Reshaping a nanobody against a Burkholderiales DUF4440 protein

The target, a DUF4440 domain-containing protein: MAEPLQNVTALPSDLLAAMQARRQALLQMDLERIAPLLDESLRYTHSNGACEDKAGYLAALRRGDYRYHAIDEQPVQAWPLGDGFWTTGEVRMQAIVHGRERHMHNRFLGVWRRTPTGLCLAAYCATPLAAR

The starting nanobody: QVQLQESGGGLVQAGGSLRLSCAASGRTISTYNLGWYRQAPGKERELVATINTKGQPVYADSVRGRFTIARDNAKNTVYLQMNSLNPEDTAVYYCNARLASYRISLAKPYWGQGTQVTVSS

The site spanned a helical stretch of the target (R23 to Q28), a strand (R67 to D72) and neighbouring strand residues R92, Q94, I96 and E101. The nanobody met it with CDR3, CDR2, one CDR1 residue and two framework residues. Numbering is sequential along each chain, with no antibody scheme applied. Nothing here was made or tested; all structures and binding effects are predictions.

Step 1. Two CDR3 swaps came together: R to H at position 98 and I to W at position 104. R98 had salt-bridged target E101, and I104 had rested against target D72, R92 and Q94. Predicted binding was diminished. No reliable pose emerged, so lost charge and added bulk both remained possible causes.

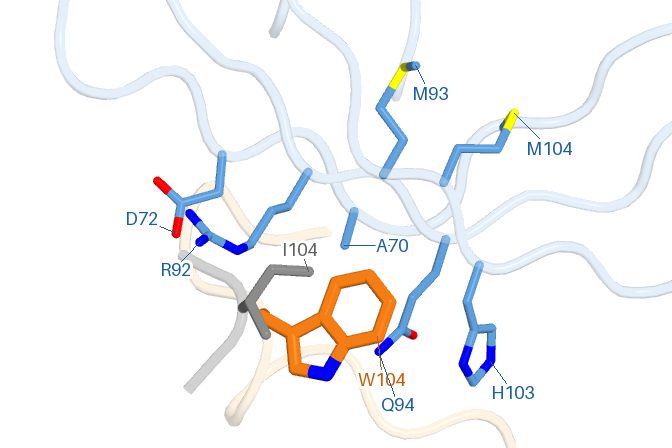
I to W at position 104 near target D72, R92 and Q94, with the old side chain gray, the new one orange and the target blue. Only one of the repeated predictions is pictured each time, with dashes for its possible hydrogen bonds; some don't hold up in repeat predictions, and the text doesn't count them.

Step 2. Next was A to L at position 100 in CDR3, where alanine only grazed target H69. This binder was predicted to bind more strongly and became the baseline. Leucine reached both target L27 and H69, probably filling space that a methyl group could not.

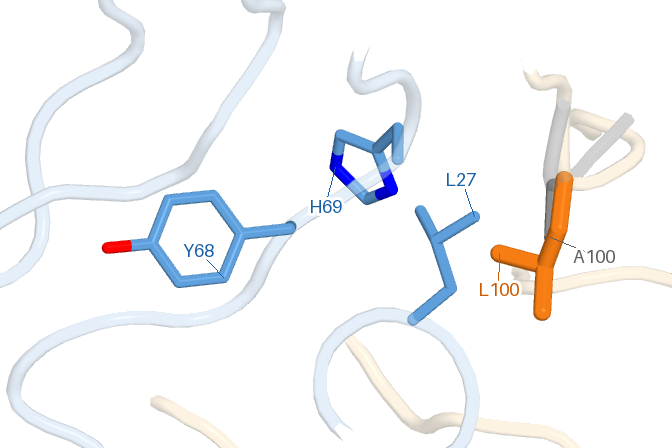
A to L at position 100, with target L27, Y68 and H69.

Step 3. Q to Y at position 56 changed a CDR2 residue that had a backbone hydrogen bond with target R67. Expected affinity fell. Tyrosine merely brushed target R62 and R67 and the bond disappeared, suggesting that the ring sat poorly there.

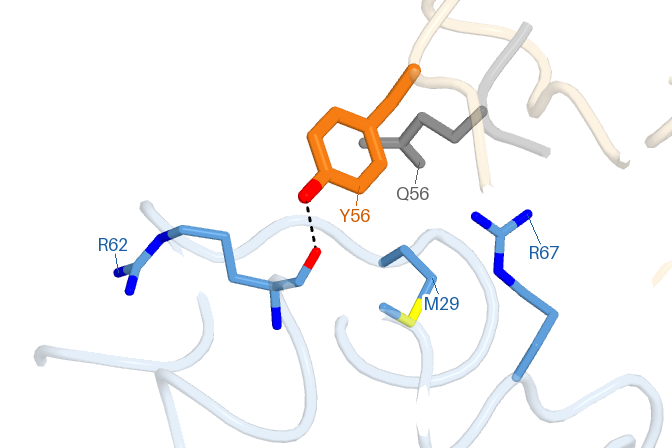
Q to Y at position 56, with target M29, R62 and R67.

Step 4. Y to I at position 59 replaced a CDR2 residue that hardly reached target G99. The swap made little predicted difference and was not kept. Isoleucine had no lasting target contact, consistent with a peripheral position.

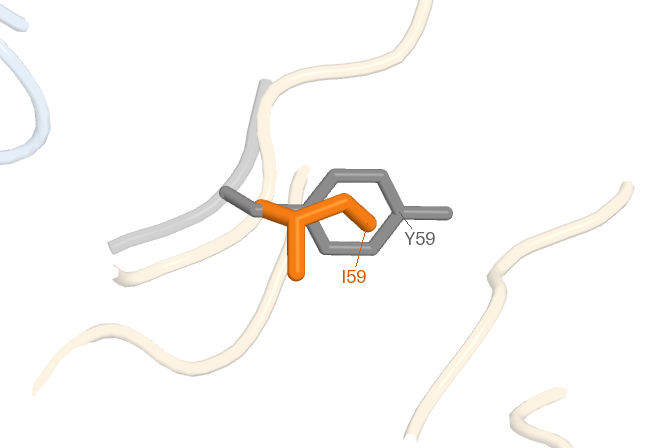
Y to I at position 59, with no target residue close enough to draw.

Step 5. Y to E at position 102 altered a CDR3 residue lying against target R23, Q24 and L27. Modelled binding was enhanced, giving a new baseline. Glutamate salt-bridged R23 and hydrogen-bonded to Q24, while binder T53 gained a hydrogen bond to target Q28. This polar part of the helix apparently suited an acid better than a ring.

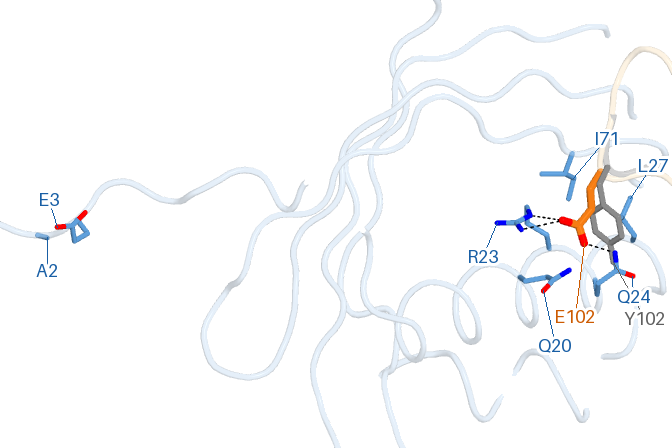
Y to E at position 102, with target R23, Q24 and L27.

Step 6. This step paired L to V at position 100 with E to P at position 102, the residues contacting target L27 and H69, and R23 and Q24, respectively. The binder was predicted to bind far more weakly. Valine kept only L27, and proline made neither the salt bridge nor the hydrogen bond. Either loss, or proline's constraint on the loop, could have mattered.

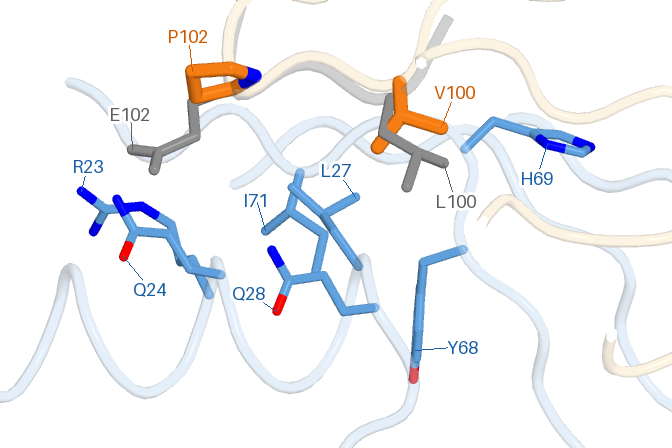
L to V at position 100 and E to P at position 102, with target R23, Q24, L27 and H69.

Step 7. N to Q at position 33 in CDR1 accompanied R to Y at position 98. Both old residues touched target H69, and R98 also paired with target E101. Computed affinity was lower. Q33 bonded to target R67 instead, and Y98 lay against H69 and target I96. Contacts appeared elsewhere, but E101 lost both its salt bridge and its hydrogen bond from binder Y37, a plausible cost.

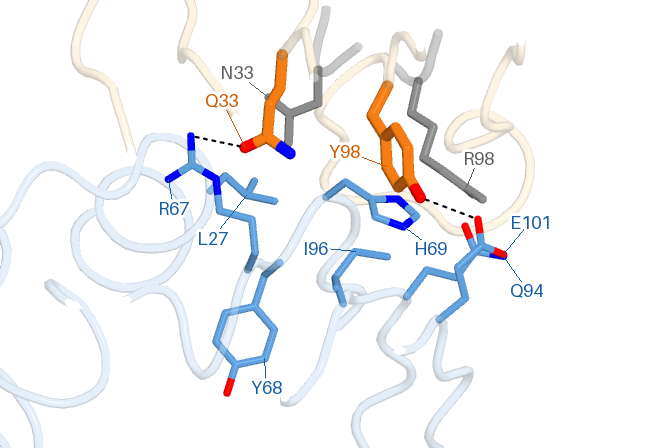
N to Q at position 33 and R to Y at position 98, with target R67, H69, I96 and E101.

Step 8. K to S at position 54 shortened a CDR2 side chain resting on target Q28 and D30. Predicted binding was about level, and the baseline stayed. Serine only skimmed Q28, so the lysine's contacts seemed to contribute little.

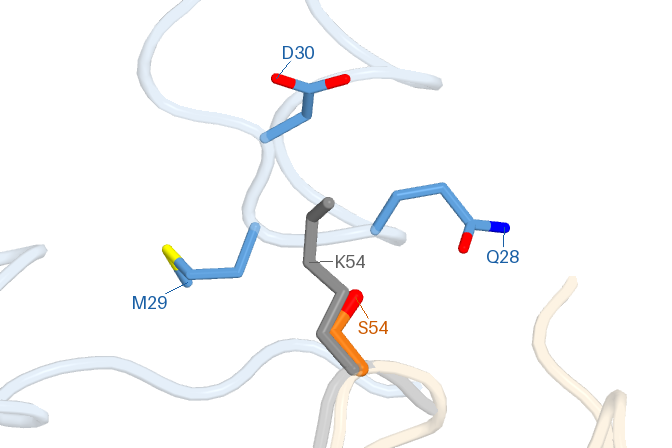
K to S at position 54, with target Q28, M29 and D30.

Step 9. S to M at position 101 changed the CDR3 residue whose backbone paired with that of target H69 and I71. Modelled binding was greatly diminished. The pairing survived, but binder N33 lost its hydrogen bond to H69. The long side chain may have disturbed its surroundings, though the contacts did not fully explain so large a drop.

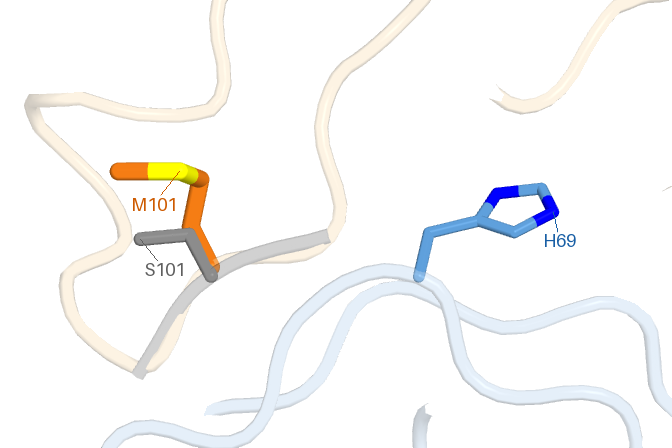
S to M at position 101, with target H69.

Step 10. T to W at position 50 enlarged a CDR2 residue in contact with target I96. This binder was expected to bind more weakly than the baseline. Tryptophan leaned on target R67 and H69 instead, and binder N33 no longer packed against H69, which suggested crowding.

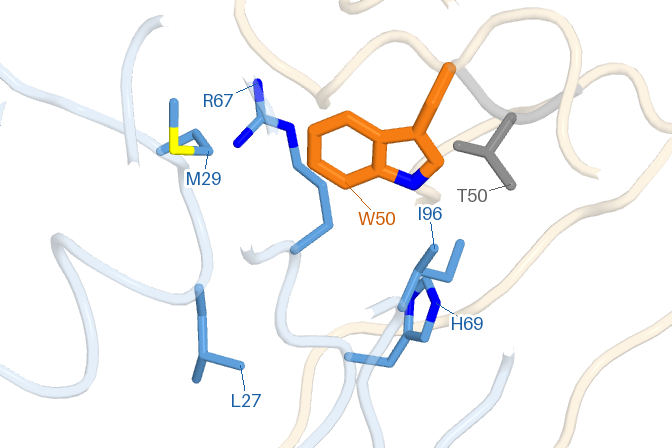
T to W at position 50, with target R67, H69 and I96.

Step 11. N to R at position 52 in CDR2 came with R to W at position 103 in CDR3. N52 had grazed target M29 and R67, and R103 had grazed target D72. Predicted affinity fell sharply. With no dependable pose, the contacts offered no explanation, and neither swap could be singled out.

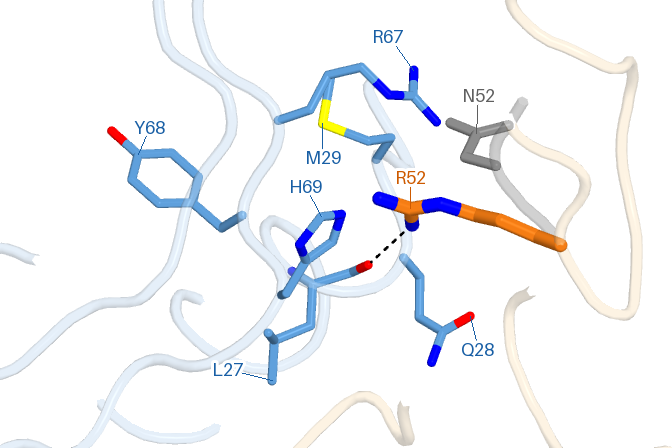
N to R at position 52, with target Q28, M29 and R67.

Step 12. S to T at position 101 added a methyl group to the residue paired with the backbone of target H69 and I71. The predicted result was a gain, and this became the baseline. Threonine kept the pairing and also touched target A70. Its small, branched side chain favors strand geometry, which may explain why it fitted where methionine had not.

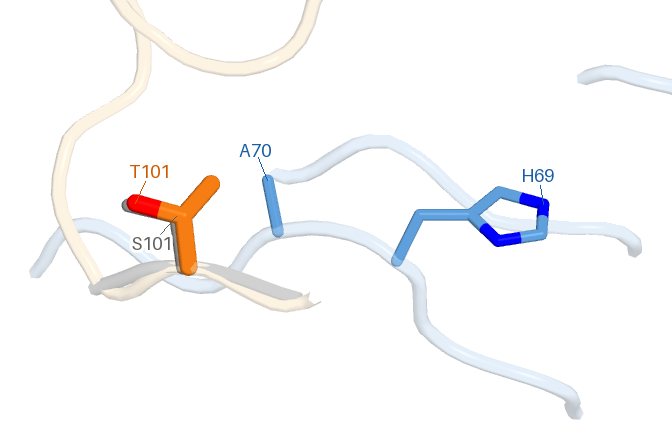
S to T at position 101, with target H69 and A70.

Step 13. N to S at position 33 joined R to N at position 103. In this baseline, N33 only brushed target Y68 and H69, and R103 brushed target D72. Computed binding was enhanced, and both swaps were kept. S33 hydrogen-bonded to H69 while N103 stayed marginal. That bond was a plausible reason, but neither swap was tested alone.

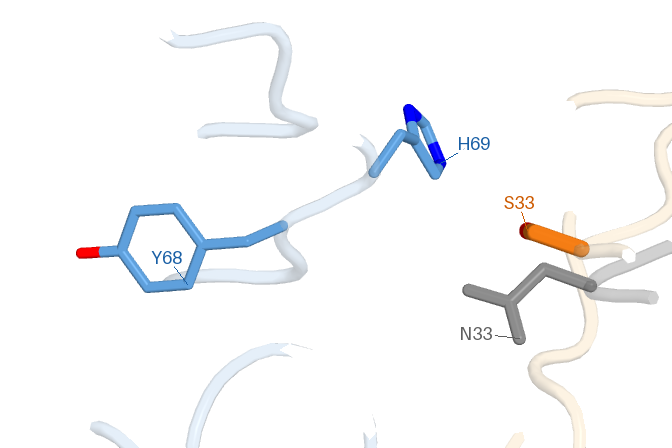
N to S at position 33, with target Y68 and H69.

Step 14. T to S at position 50 went with L to Q at position 99 in CDR3. The old residues now made only faint contact with target I96 and H69, respectively. This binder was predicted to bind more strongly and became the baseline. Both new residues also touched only lightly. Binder V58 gained contacts with target G64 and I96, while K54 and Q56 lost theirs with target Q28 and M29, so CDR2 may have settled differently.

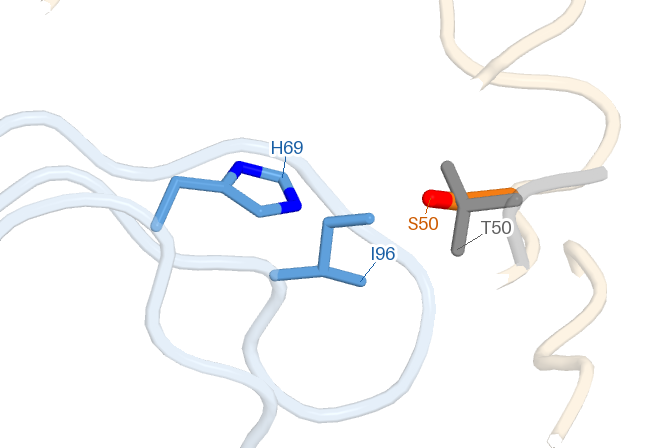
T to S at position 50, with target H69 and I96.

Step 15. S to R at position 33 was combined with N to K at position 52. S33 had bonded to target H69, and N52 had skimmed target M29 and R67. Expected affinity was much lower. R33 touched H69 without that bond, and K52 reached target L27, Q28 and M29. Framework residues Y37 and L47 lost contact with target E101 and G99, as though the longer side chains had pushed the framework away.

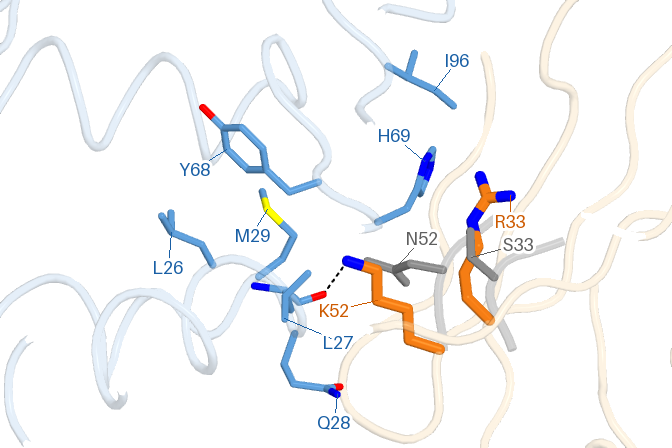
S to R at position 33 and N to K at position 52, with target L27, Q28, M29 and H69.

Step 16. S to L at position 33, on its own, replaced the serine bonded to target H69. The outcome was a predicted loss. Leucine lay against H69, which bonded to binder R98 instead, and binder Y37 stopped packing against target E101. A small polar residue seemed the better fit.

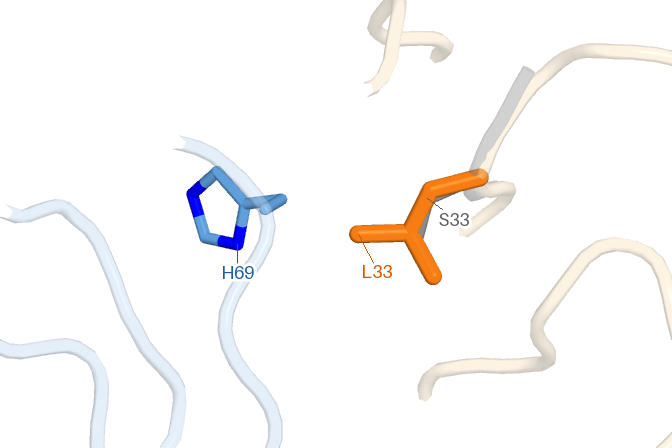
S to L at position 33, with target H69.

Step 17. Y to R at position 59 came with I to E at position 104. Y59 had hardly touched target G99, whereas I104 had contacted target D72, R92 and Q94. Modelled binding was greatly diminished. The pose shifted, R59 grazed target R62, E104 found no stable partner, and binder S33 lost its bond to target H69. Repulsion from D72 was possible, but the two swaps were not separated.

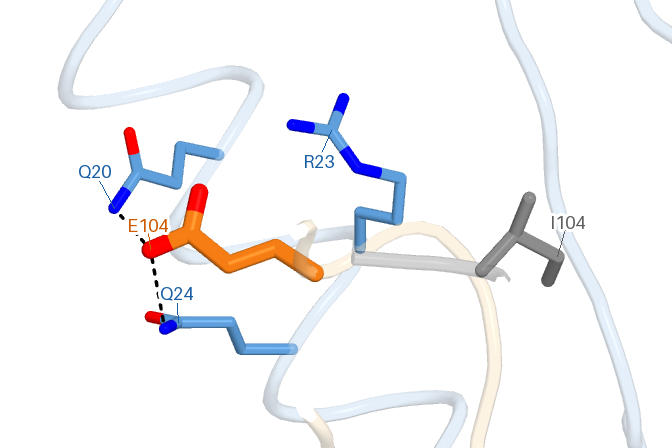
I to E at position 104, with the old binder laid onto the new pose and target Q20, R23 and Q24 drawn.

Step 18. P to I at position 57 in CDR2 accompanied T to S at position 101. P57 had brushed target R67, and T101 had touched target A70. This binder was predicted to bind more weakly. I57 remained marginal, and S101 kept the backbone pairing but lost A70. That agreed with step 12, although position 57 may also have contributed.

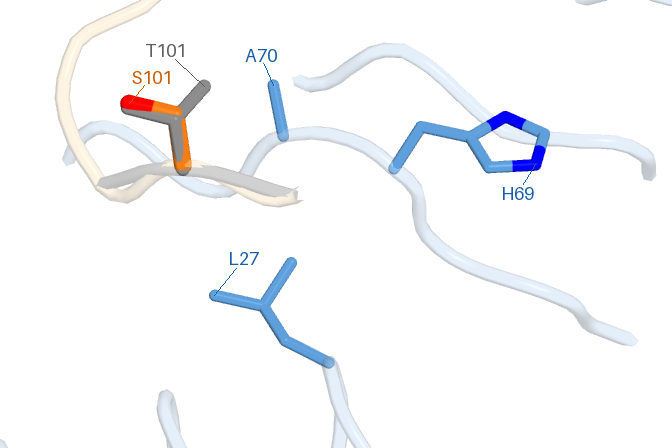
T to S at position 101, with target L27, H69 and A70.

The best design came from step 14 and carried S33, S50, Q99, L100, T101, E102 and N103. It was predicted to bind far better than the start, with a confidently modelled interface.

Its sequence: QVQLQESGGGLVQAGGSLRLSCAASGRTISTYSLGWYRQAPGKERELVASINTKGQPVYADSVRGRFTIARDNAKNTVYLQMNSLNPEDTAVYYCNARQLTENISLAKPYWGQGTQVTVSS

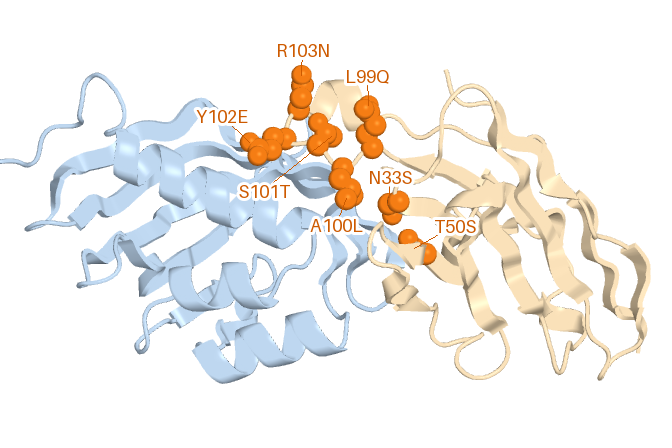
The final complex, with the target pale blue, the binder pale orange and the changed side chains as orange spheres.

Against this target, the predictions favored a CDR3 paired with the backbone of target H69 and I71. They preferred threonine at binder position 101 beside target A70, leucine at 100 against target L27 and H69, and glutamate at 102 facing target R23 and Q24. Binder R98 and Y37 held target E101, I104 covered target D72, R92 and Q94, and L47 and V58 met target I96. Designs replacing R98 or I104 all fared worse, though always with a second swap.

The predictions also favored small polar residues at binder positions 33 and 50, and glutamine over tyrosine at 56. Single swaps at 54 and 59 mattered little. They argued against bulk at 33, 50 and 101 and, less certainly, against long basic side chains at 52 or proline at 102.